User: The target is the growth inhibitor PemK from Pseudomonadota.

Target sequence: MATYPTPIPGLVLRYTYLWKSEFDEGKVDGRKHRPCVVVVCVEDVDGHKVVTVAPITHTPPEDSSRAIELTPATRRRLGLDEEKNWIIATEVNSFDWPGPDLVLTSRQQYAYGELPAVVFNALKEKILREGEKLKVVGRT

Starting minibinder sequence: NEEEIKKILKEAEPIIENAYKGKYSEKEKKEAVKEFVKIAKKHMKKPPSEALKVLILLVLHDILTN

Co-folded model of the target and the binder:
């Protein structure tokens, strides 16, 4: 039986992400499982965690300055497929850890691995740049 | 709102840059957290939006872990 990892910032999970556009249409579940990057994790005194994740997609962003394209080397290190993909820095999902939307990868683990520090730091900068425009969807 | 976030980030820019570069000792991290919280409180007029909550947590994480 797979165990849950510690959701440290930079960890890449397989997660049923709900896009803000889907949420606005009244949907309560995401359409597909996808790699998602832990951006922050808050732990309370009882050890209960709330995790915030950013999605990775194969859909090219309309504004590449608000996303990060992963290099082939990073994709390979994480065991992601060979298709081009981007971390989207304009929206996030927040959820109670571990939550019902975590999904096992093909290797029977919840995490693909950790994003390289330089890439994660770039993601943080882009999210900070979004400011109040950052879209946040709460999952319960 | 957008004006509050801009003021917070502009005033906190030296703290954010030093944290990102890993320039704080453990003692300095505690003082940087206090200063950042002071800046955030100075500019907040009402309960923070969900976006602002995430941004504050990102900055705090940078200070504490870099």
């Amino acid at each position: 039986m797979a165990t849950y990892p510690t959701p440290i910032p930079g960890l890449v999970l397989r997660y049923t992400y709900l896009w803000k556009s889907e949420f606005d249409e009244g949907k309560v579940d995401g359409r597909k499982h996808r790699p998602c990057v832990v951006v922050v994790c808050v732990e309370d005194v009882d050890g209960h965690k709330v995790v915030t994740v950013a999605p990775i997609t194969h859909t090219p962003p309309e504004d590449s300055s608000r996303a990060i394209e992963l290099t082939p080397a990073t994709r390979r290190r994480l065991g992601l497929d060979e298709e081009k993909n981007w971390i989207i820095a304009t929206e996030v999902n927040s959820f109670d850890w571990p939550g019902p939307d975590l999904v096992l990868t093909s290797r029977q683990q919840y995490a693909y691995g950790e994003l390289p520090a330089v890439v994660f730091n770039a993601l943080k900068e882009k999210i900070l740049r979004e400011g109040e425009k950052l879209k946040v969807v709460g999952r319960t | 709102n957008e004006e509050e976030i801009k003021k917070i980030l502009k005033e906190a820019e030296p703290i954010i840059e030093n944290a990102y570069k890993g320039k704080y000792s453990e003692k300095e991290k505690k003082e940087a957290v206090k200063e950042f919280v002071k800046i955030a409180k100075k500019h907040m007029k009402k309960p923070p939006s969900e976006a602002l909550k995430v941004l504050i947590l990102l900055v705090l994480h940078d200070i504490l872990t870099n």

Reply: Every structure described here, and every gain, loss or lack of change in binding, is computed rather than measured.

User: The first candidate is Tyr20→Phe + Glu50→Pro. Binder Tyr20 rests against the target's Asn121 and Glu125, and Glu50 against its Val136. What happens?

Reply: Computed binding goes up, making this the running best. Pro50 still meets target Val136, while Phe20 has no steady contact. Proline may stabilize the start of binder helix 3, but neither substitution can be credited alone.

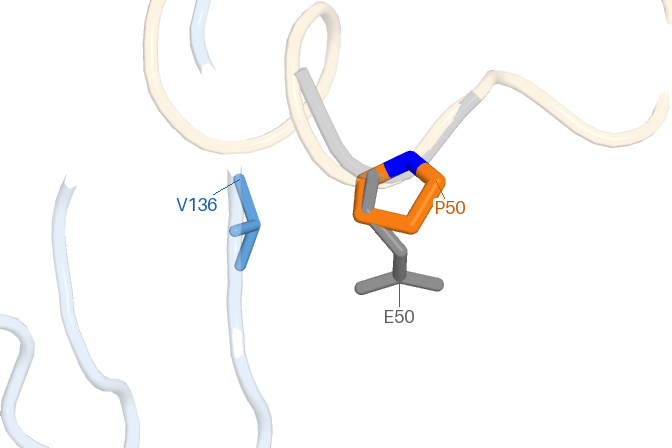
Glu50→Pro beside target Val136, with the old side chain gray, the new one orange and the target's residues blue. Throughout, dashed lines are the polar contacts of just the one model drawn; only those that persist from model to model count as bonds in the text.

User: What about His61→Phe, in helix 3? The histidine touches target Pro9.

Reply: Predicted binding is weaker, so His61 stays. Phe61 also touches Pro9, which suggests that histidine's polarity or smaller size matters here.

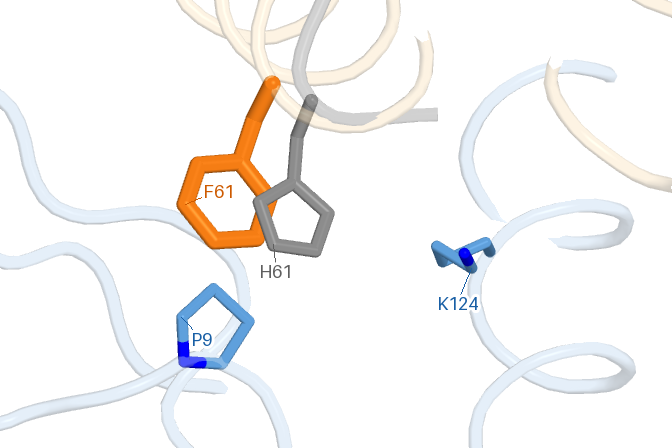
His61→Phe with target Pro9 and Lys124.

User: And Glu2→Lys + Val54→Ile? Glu2, in helix 1, grazes target Glu132 and Lys133; Val54, in helix 3, contacts target Thr52 and Leu134.

Reply: This candidate is far superior by the score and becomes the running best. Binder Lys2, Ile5 and Lys6 now meet target Glu132, and Ile54 reaches target Val40, Thr52 and Val136. The charge reversal probably suits the glutamate, and isoleucine may fill a largely nonpolar patch more fully.

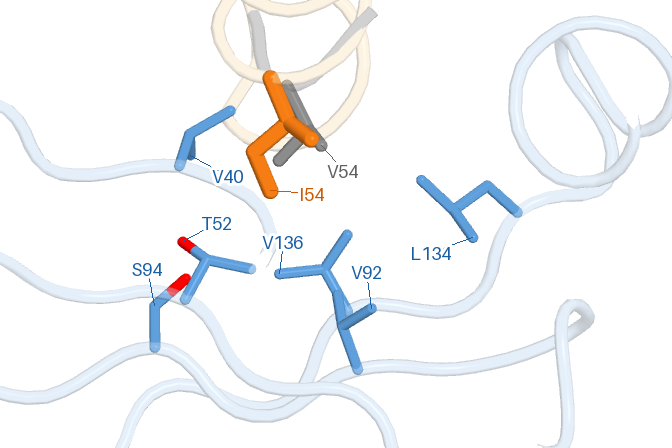
Val54→Ile among target Val40, Thr52, Leu134 and Val136.

User: How does Glu13→Lys + Val37→Leu fare? These sit in helices 1 and 2, without steady target contacts.

Reply: Computed binding goes down, and the pair is dropped. Neither new residue engages the target, but binder Phe20 loses contact with target Lys124 and Leu128, so the effect may be indirect.

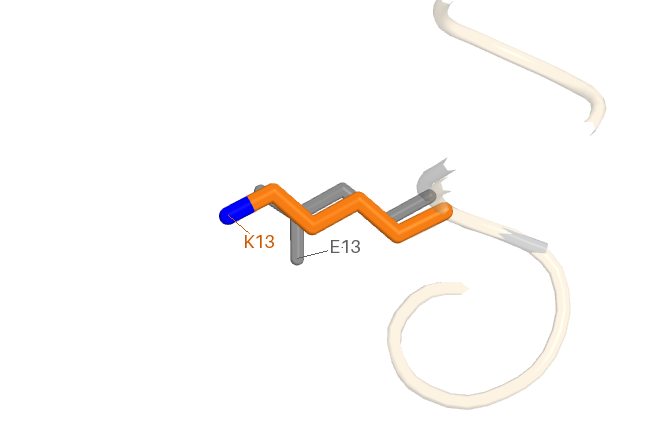
Glu13→Lys, with no target residue near enough to draw.

User: Next is Leu9→Ala + Phe20→Tyr, both in helix 1. Leu9 brushes target Leu128 and Gly131; Phe20 now lies against target Lys124, Glu125 and Leu128.

Reply: It is a much poorer predicted binder. Ala9 has no steady contact, and Tyr20 only grazes target Glu125. A shortened side chain and an added hydroxyl may loosen this helix's fit.

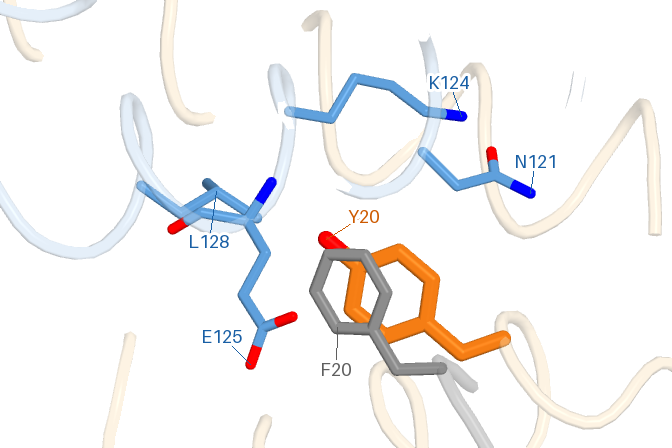
Phe20→Tyr with target Asn121, Lys124, Glu125 and Leu128.

User: What of Phe20→Tyr + Ile54→Val? Phe20 has those same contacts, and Ile54 touches target Val40, Thr52 and Val136.

Reply: Computed binding goes down sharply. Tyr20 just skims target Leu128, and Val54 returns to target Thr52 and Leu134. Both substitutions restore starting residues, implying that Phe20, Ile54 or both contribute substantially.

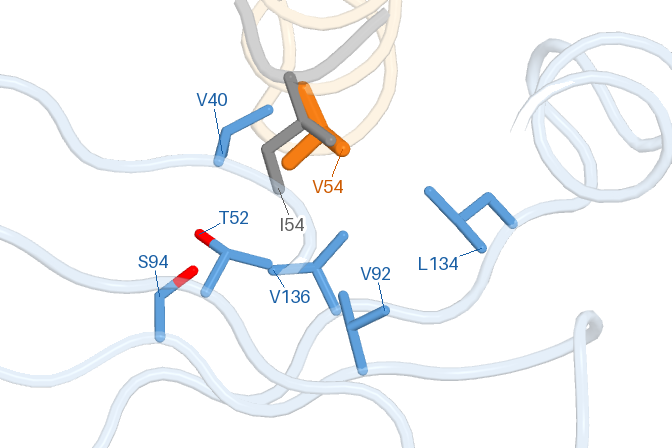
Ile54→Val among target Val40, Thr52, Leu134 and Val136.

User: And Asp62→Val? This helix 3 aspartate forms a salt bridge with target Lys124.

Reply: Predicted binding is stronger, and Val62 joins the running best. It nestles against Lys124, presumably along the lysine's hydrocarbon stem. The salt bridge may not have repaid the cost of stripping water from aspartate.

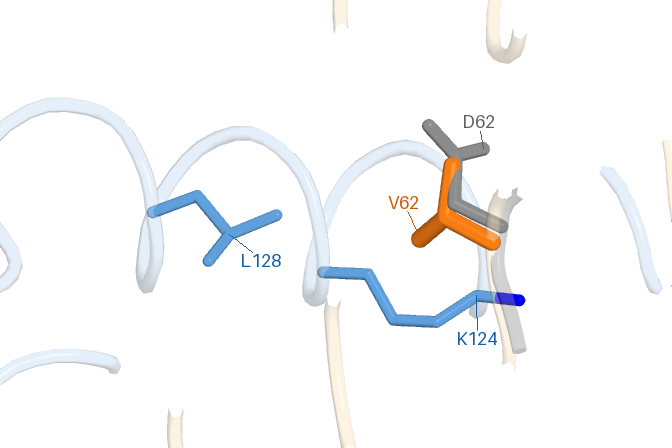
Asp62→Val with target Lys124 and Leu128.

User: What does Ile54→Arg + Asn66→Asp do? Ile54 now contacts target Thr52 and Val136, and the terminal Asn66 hydrogen-bonds to target Asn121.

Reply: The candidate is far inferior by the score. It cannot be placed reliably on the target, so its contacts are unknown. A long, charged arginine plausibly fits poorly where isoleucine sat, though Asp66 may contribute.

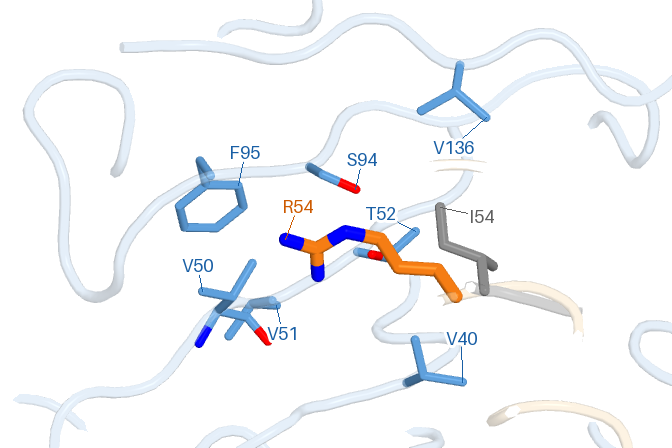
Ile54→Arg, overlaid on the earlier pose, with target Val40, Thr52, Ser94 and Val136.

User: How about Leu57→Val + His61→Leu? In helix 3, Leu57 touches target Val40 and Val42, while His61 touches target Pro9 and hydrogen-bonds to target Lys124.

Reply: Predicted binding is much weaker. Val57 only brushes target Thr52, Leu134 and Val136, while Leu61 lands on target Val39, Val40, Ile127 and Leu128. The helix appears to slide, perhaps because Leu61 favors the hydrophobic patch that binder Leu58 normally covers.

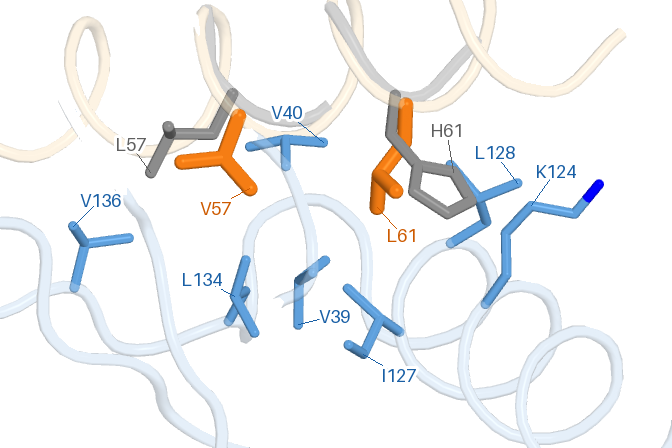
Leu57→Val + His61→Leu, with the old binder overlaid on the new pose, near target Val39, Val40, Ile127, Leu128 and Leu134.

User: And Phe20→Met + Leu55→Phe? Phe20 spans target Asn121, Lys124, Glu125 and Leu128; Leu55, in helix 3, meets target Gly131 and Leu134.

Reply: This is expected to be a much weaker binder. Met20 keeps only target Glu125, and Phe55 shifts to target Leu128. Losing a broad ring at one site or crowding the other could explain it.

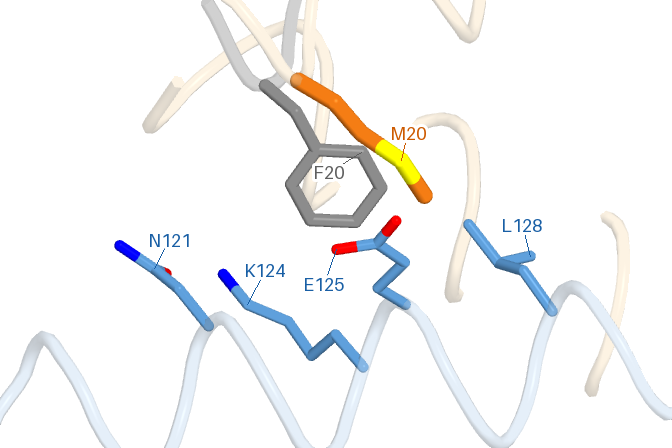
Phe20→Met with target Asn121, Lys124, Glu125 and Leu128.

User: What happens with Leu9→Ala + His61→Phe? Leu9 now rests on target Gly131, and His61 engages target Pro9 and Lys124.

Reply: Computed binding goes down. Ala9 loses its contact, and Phe61 touches both of histidine's partners without the hydrogen bond. That fits the earlier hint that position 61 prefers a polar ring, though Ala9 may share the cost.

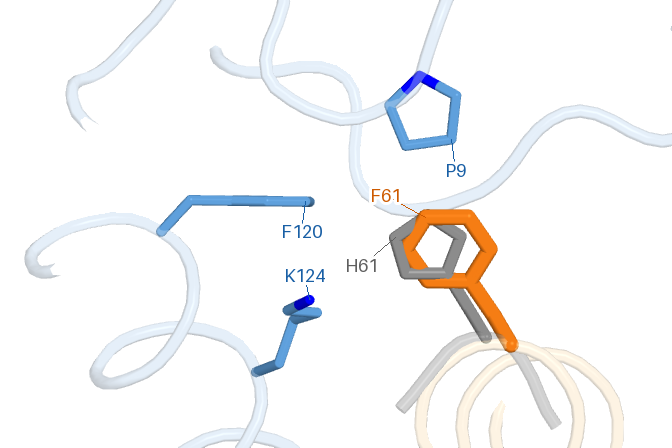
His61→Phe with target Pro9, Phe120 and Lys124.

User: Consider Leu9→Arg + Leu58→Gln. Leu9 meets target Gly131, while Leu58, in helix 3, sits among target Val39, Val40, Lys124, Ile127 and Leu128.

Reply: Predicted binding is far weaker, and no dependable bound arrangement emerges. Burying a polar amide in that hydrophobic patch is probably costly, and the arginine may add to the penalty.

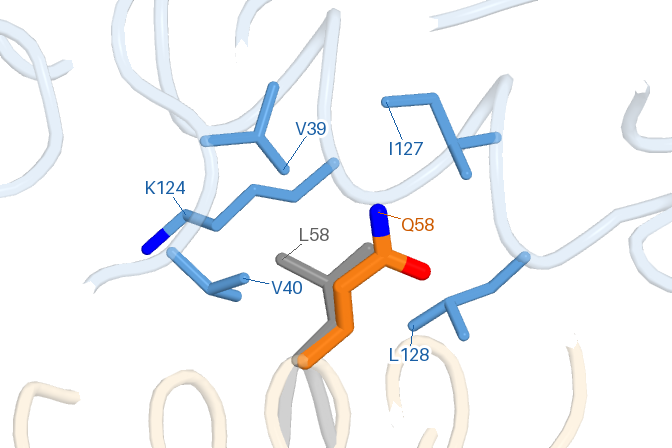
Leu58→Gln, overlaid on the earlier pose, with target Val39, Val40, Ile127 and Leu128.

User: What about Ile5→Trp + Phe20→Thr? Ile5, in helix 1, touches target Glu132; Phe20 covers target Asn121, Lys124, Glu125 and Leu128.

Reply: By the score, it is far inferior. Trp5 contacts target Leu128, Gly131 and Glu132 and adds hydrogen bonds, including to the Leu128 backbone. However, Thr20 has no steady contact, and binder Lys2 and Lys6 leave target Glu132. Those losses seem to outweigh the gains.

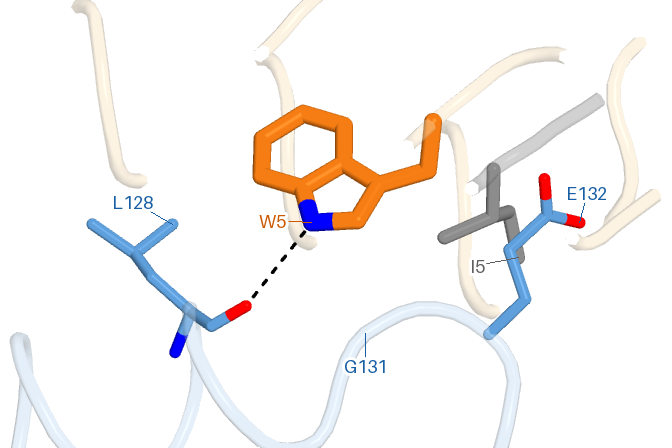
Ile5→Trp with target Leu128, Gly131 and Glu132.

User: And Ala51→Arg? This alanine, early in helix 3, lightly touches target Leu134 and Val136.

Reply: Computed binding is essentially unchanged, so the running best keeps Ala51. Arg51 lies against target Glu132, Leu134 and Val136 and hydrogen-bonds to the Leu134 backbone. Immobilizing a flexible side chain may cancel the benefit.

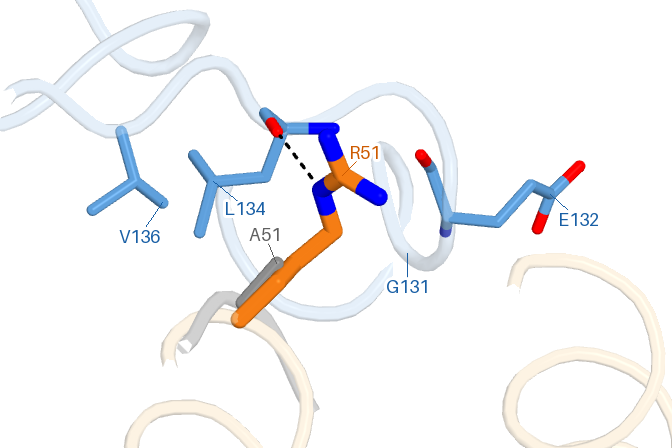
Ala51→Arg with target Gly131, Glu132, Leu134 and Val136.

User: How does Phe20→Val + Ile54→Val compare? Phe20 lies along the target helix from Asn121 to Leu128, and Ile54 meets target Thr52 and Val136.

Reply: It is a poorer predicted binder. Val20 retains only target Glu125, and Val54 trades target Val136 for Leu134. Both remain hydrophobic, so reduced reach is the likely problem.

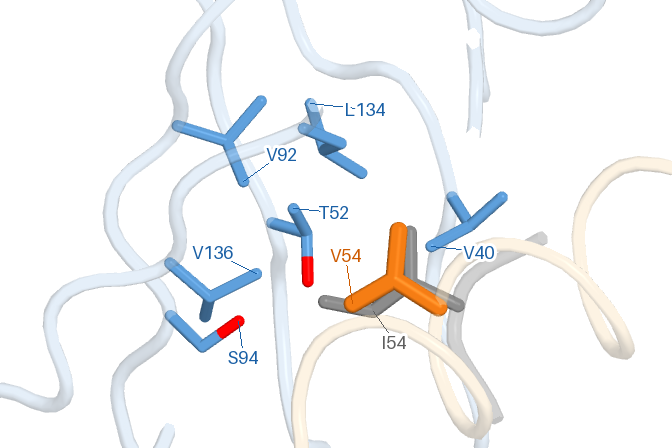
Ile54→Val with target Thr52, Leu134 and Val136.

User: What of Phe20→Ile + Leu58→Asn? Phe20 covers that same helix, and Leu58 contacts target Val39, Val40, Lys124, Ile127 and Leu128.

Reply: Computed binding goes down steeply, and the binder's placement becomes uncertain. As with glutamine, a polar residue at position 58 probably suits the patch badly, although the ring at position 20 is lost too.

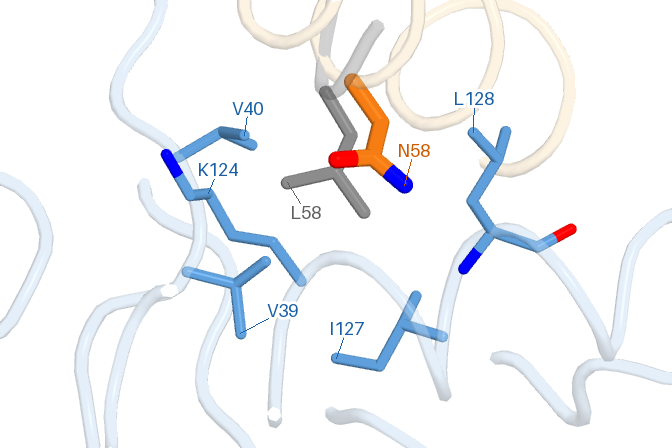
Leu58→Asn, overlaid on the earlier pose, with target Val39, Val40, Ile127 and Leu128.

User: And Leu58→Phe + Asn66→Gln? Leu58 fills that patch, and Asn66 hydrogen-bonds to target Asn121.

Reply: The result is expected to be a far weaker binder. Phe58 stays on the patch but loses target Val40, while Gln66 merely grazes target Asn121 and Lys124. Leucine's shape may matter beyond its hydrophobicity, though the lost hydrogen bond could also count.

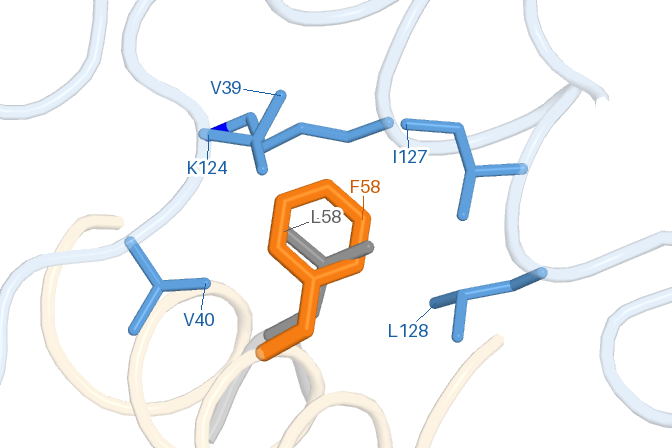
Leu58→Phe with target Val39, Val40, Lys124, Ile127 and Leu128.

User: What does Ile54→Ser do? The isoleucine rests against target Thr52 and Val136.

Reply: Predicted binding is weaker. Ser54 hydrogen-bonds to Thr52 but no longer reaches Val136. That bond apparently cannot replace isoleucine's nonpolar bulk.

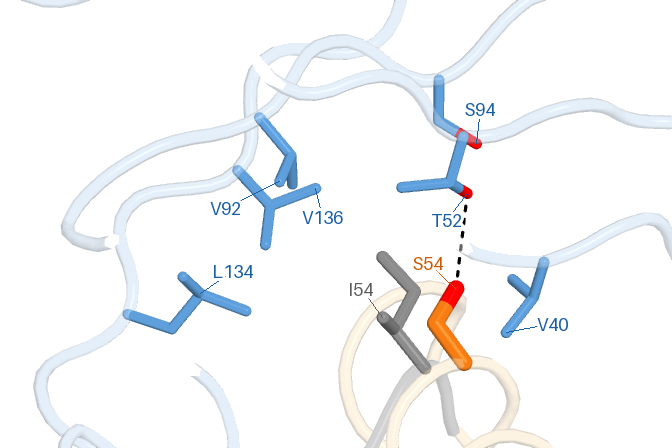
Ile54→Ser among target Val40, Thr52, Leu134 and Val136.

User: Which design is best overall?

Reply: The best carries Glu2→Lys + Tyr20→Phe + Glu50→Pro + Val54→Ile + Asp62→Val. Its predicted binding is far stronger than the starting design's, and its interface is modelled with confidence.

Final sequence: NKEEIKKILKEAEPIIENAFKGKYSEKEKKEAVKEFVKIAKKHMKKPPSPALKILILLVLHVILTN

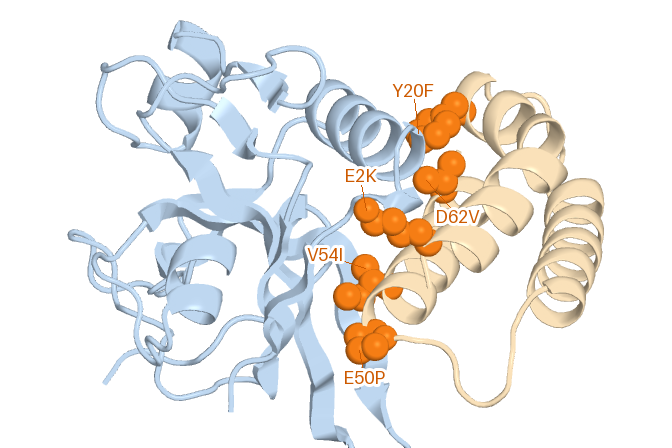
The final complex, with the target pale blue, the binder pale orange and side chains that differ from the start as orange spheres.

User: What does this target want from a binder?

Reply: The predictions favor a closely fitted hydrophobic face on binder helix 3. Leu58 covers the target's Val39, Val40, Ile127 and Leu128, Ile54 meets its Thr52 and Val136, and Leu57 meets its Val40 and Val42. Beside target Lys124, valine is preferred to aspartate at binder position 62, and histidine to phenylalanine at 61.

On helix 1, they favor Phe20 along the target helix bearing Lys124 and Leu128, Leu9 by target Gly131, and a positive Lys2 near target Glu132. The preferences at binder positions 2, 9, 20, 57 and 58 rest on paired substitutions, so they are less certain.

They disfavor polar or charged residues at positions 54 and 58, an aromatic ring at 58, and replacing Phe20 with tyrosine or a smaller side chain. Extra hydrogen bonds do not by themselves raise computed binding, especially when they come at the expense of nonpolar fit.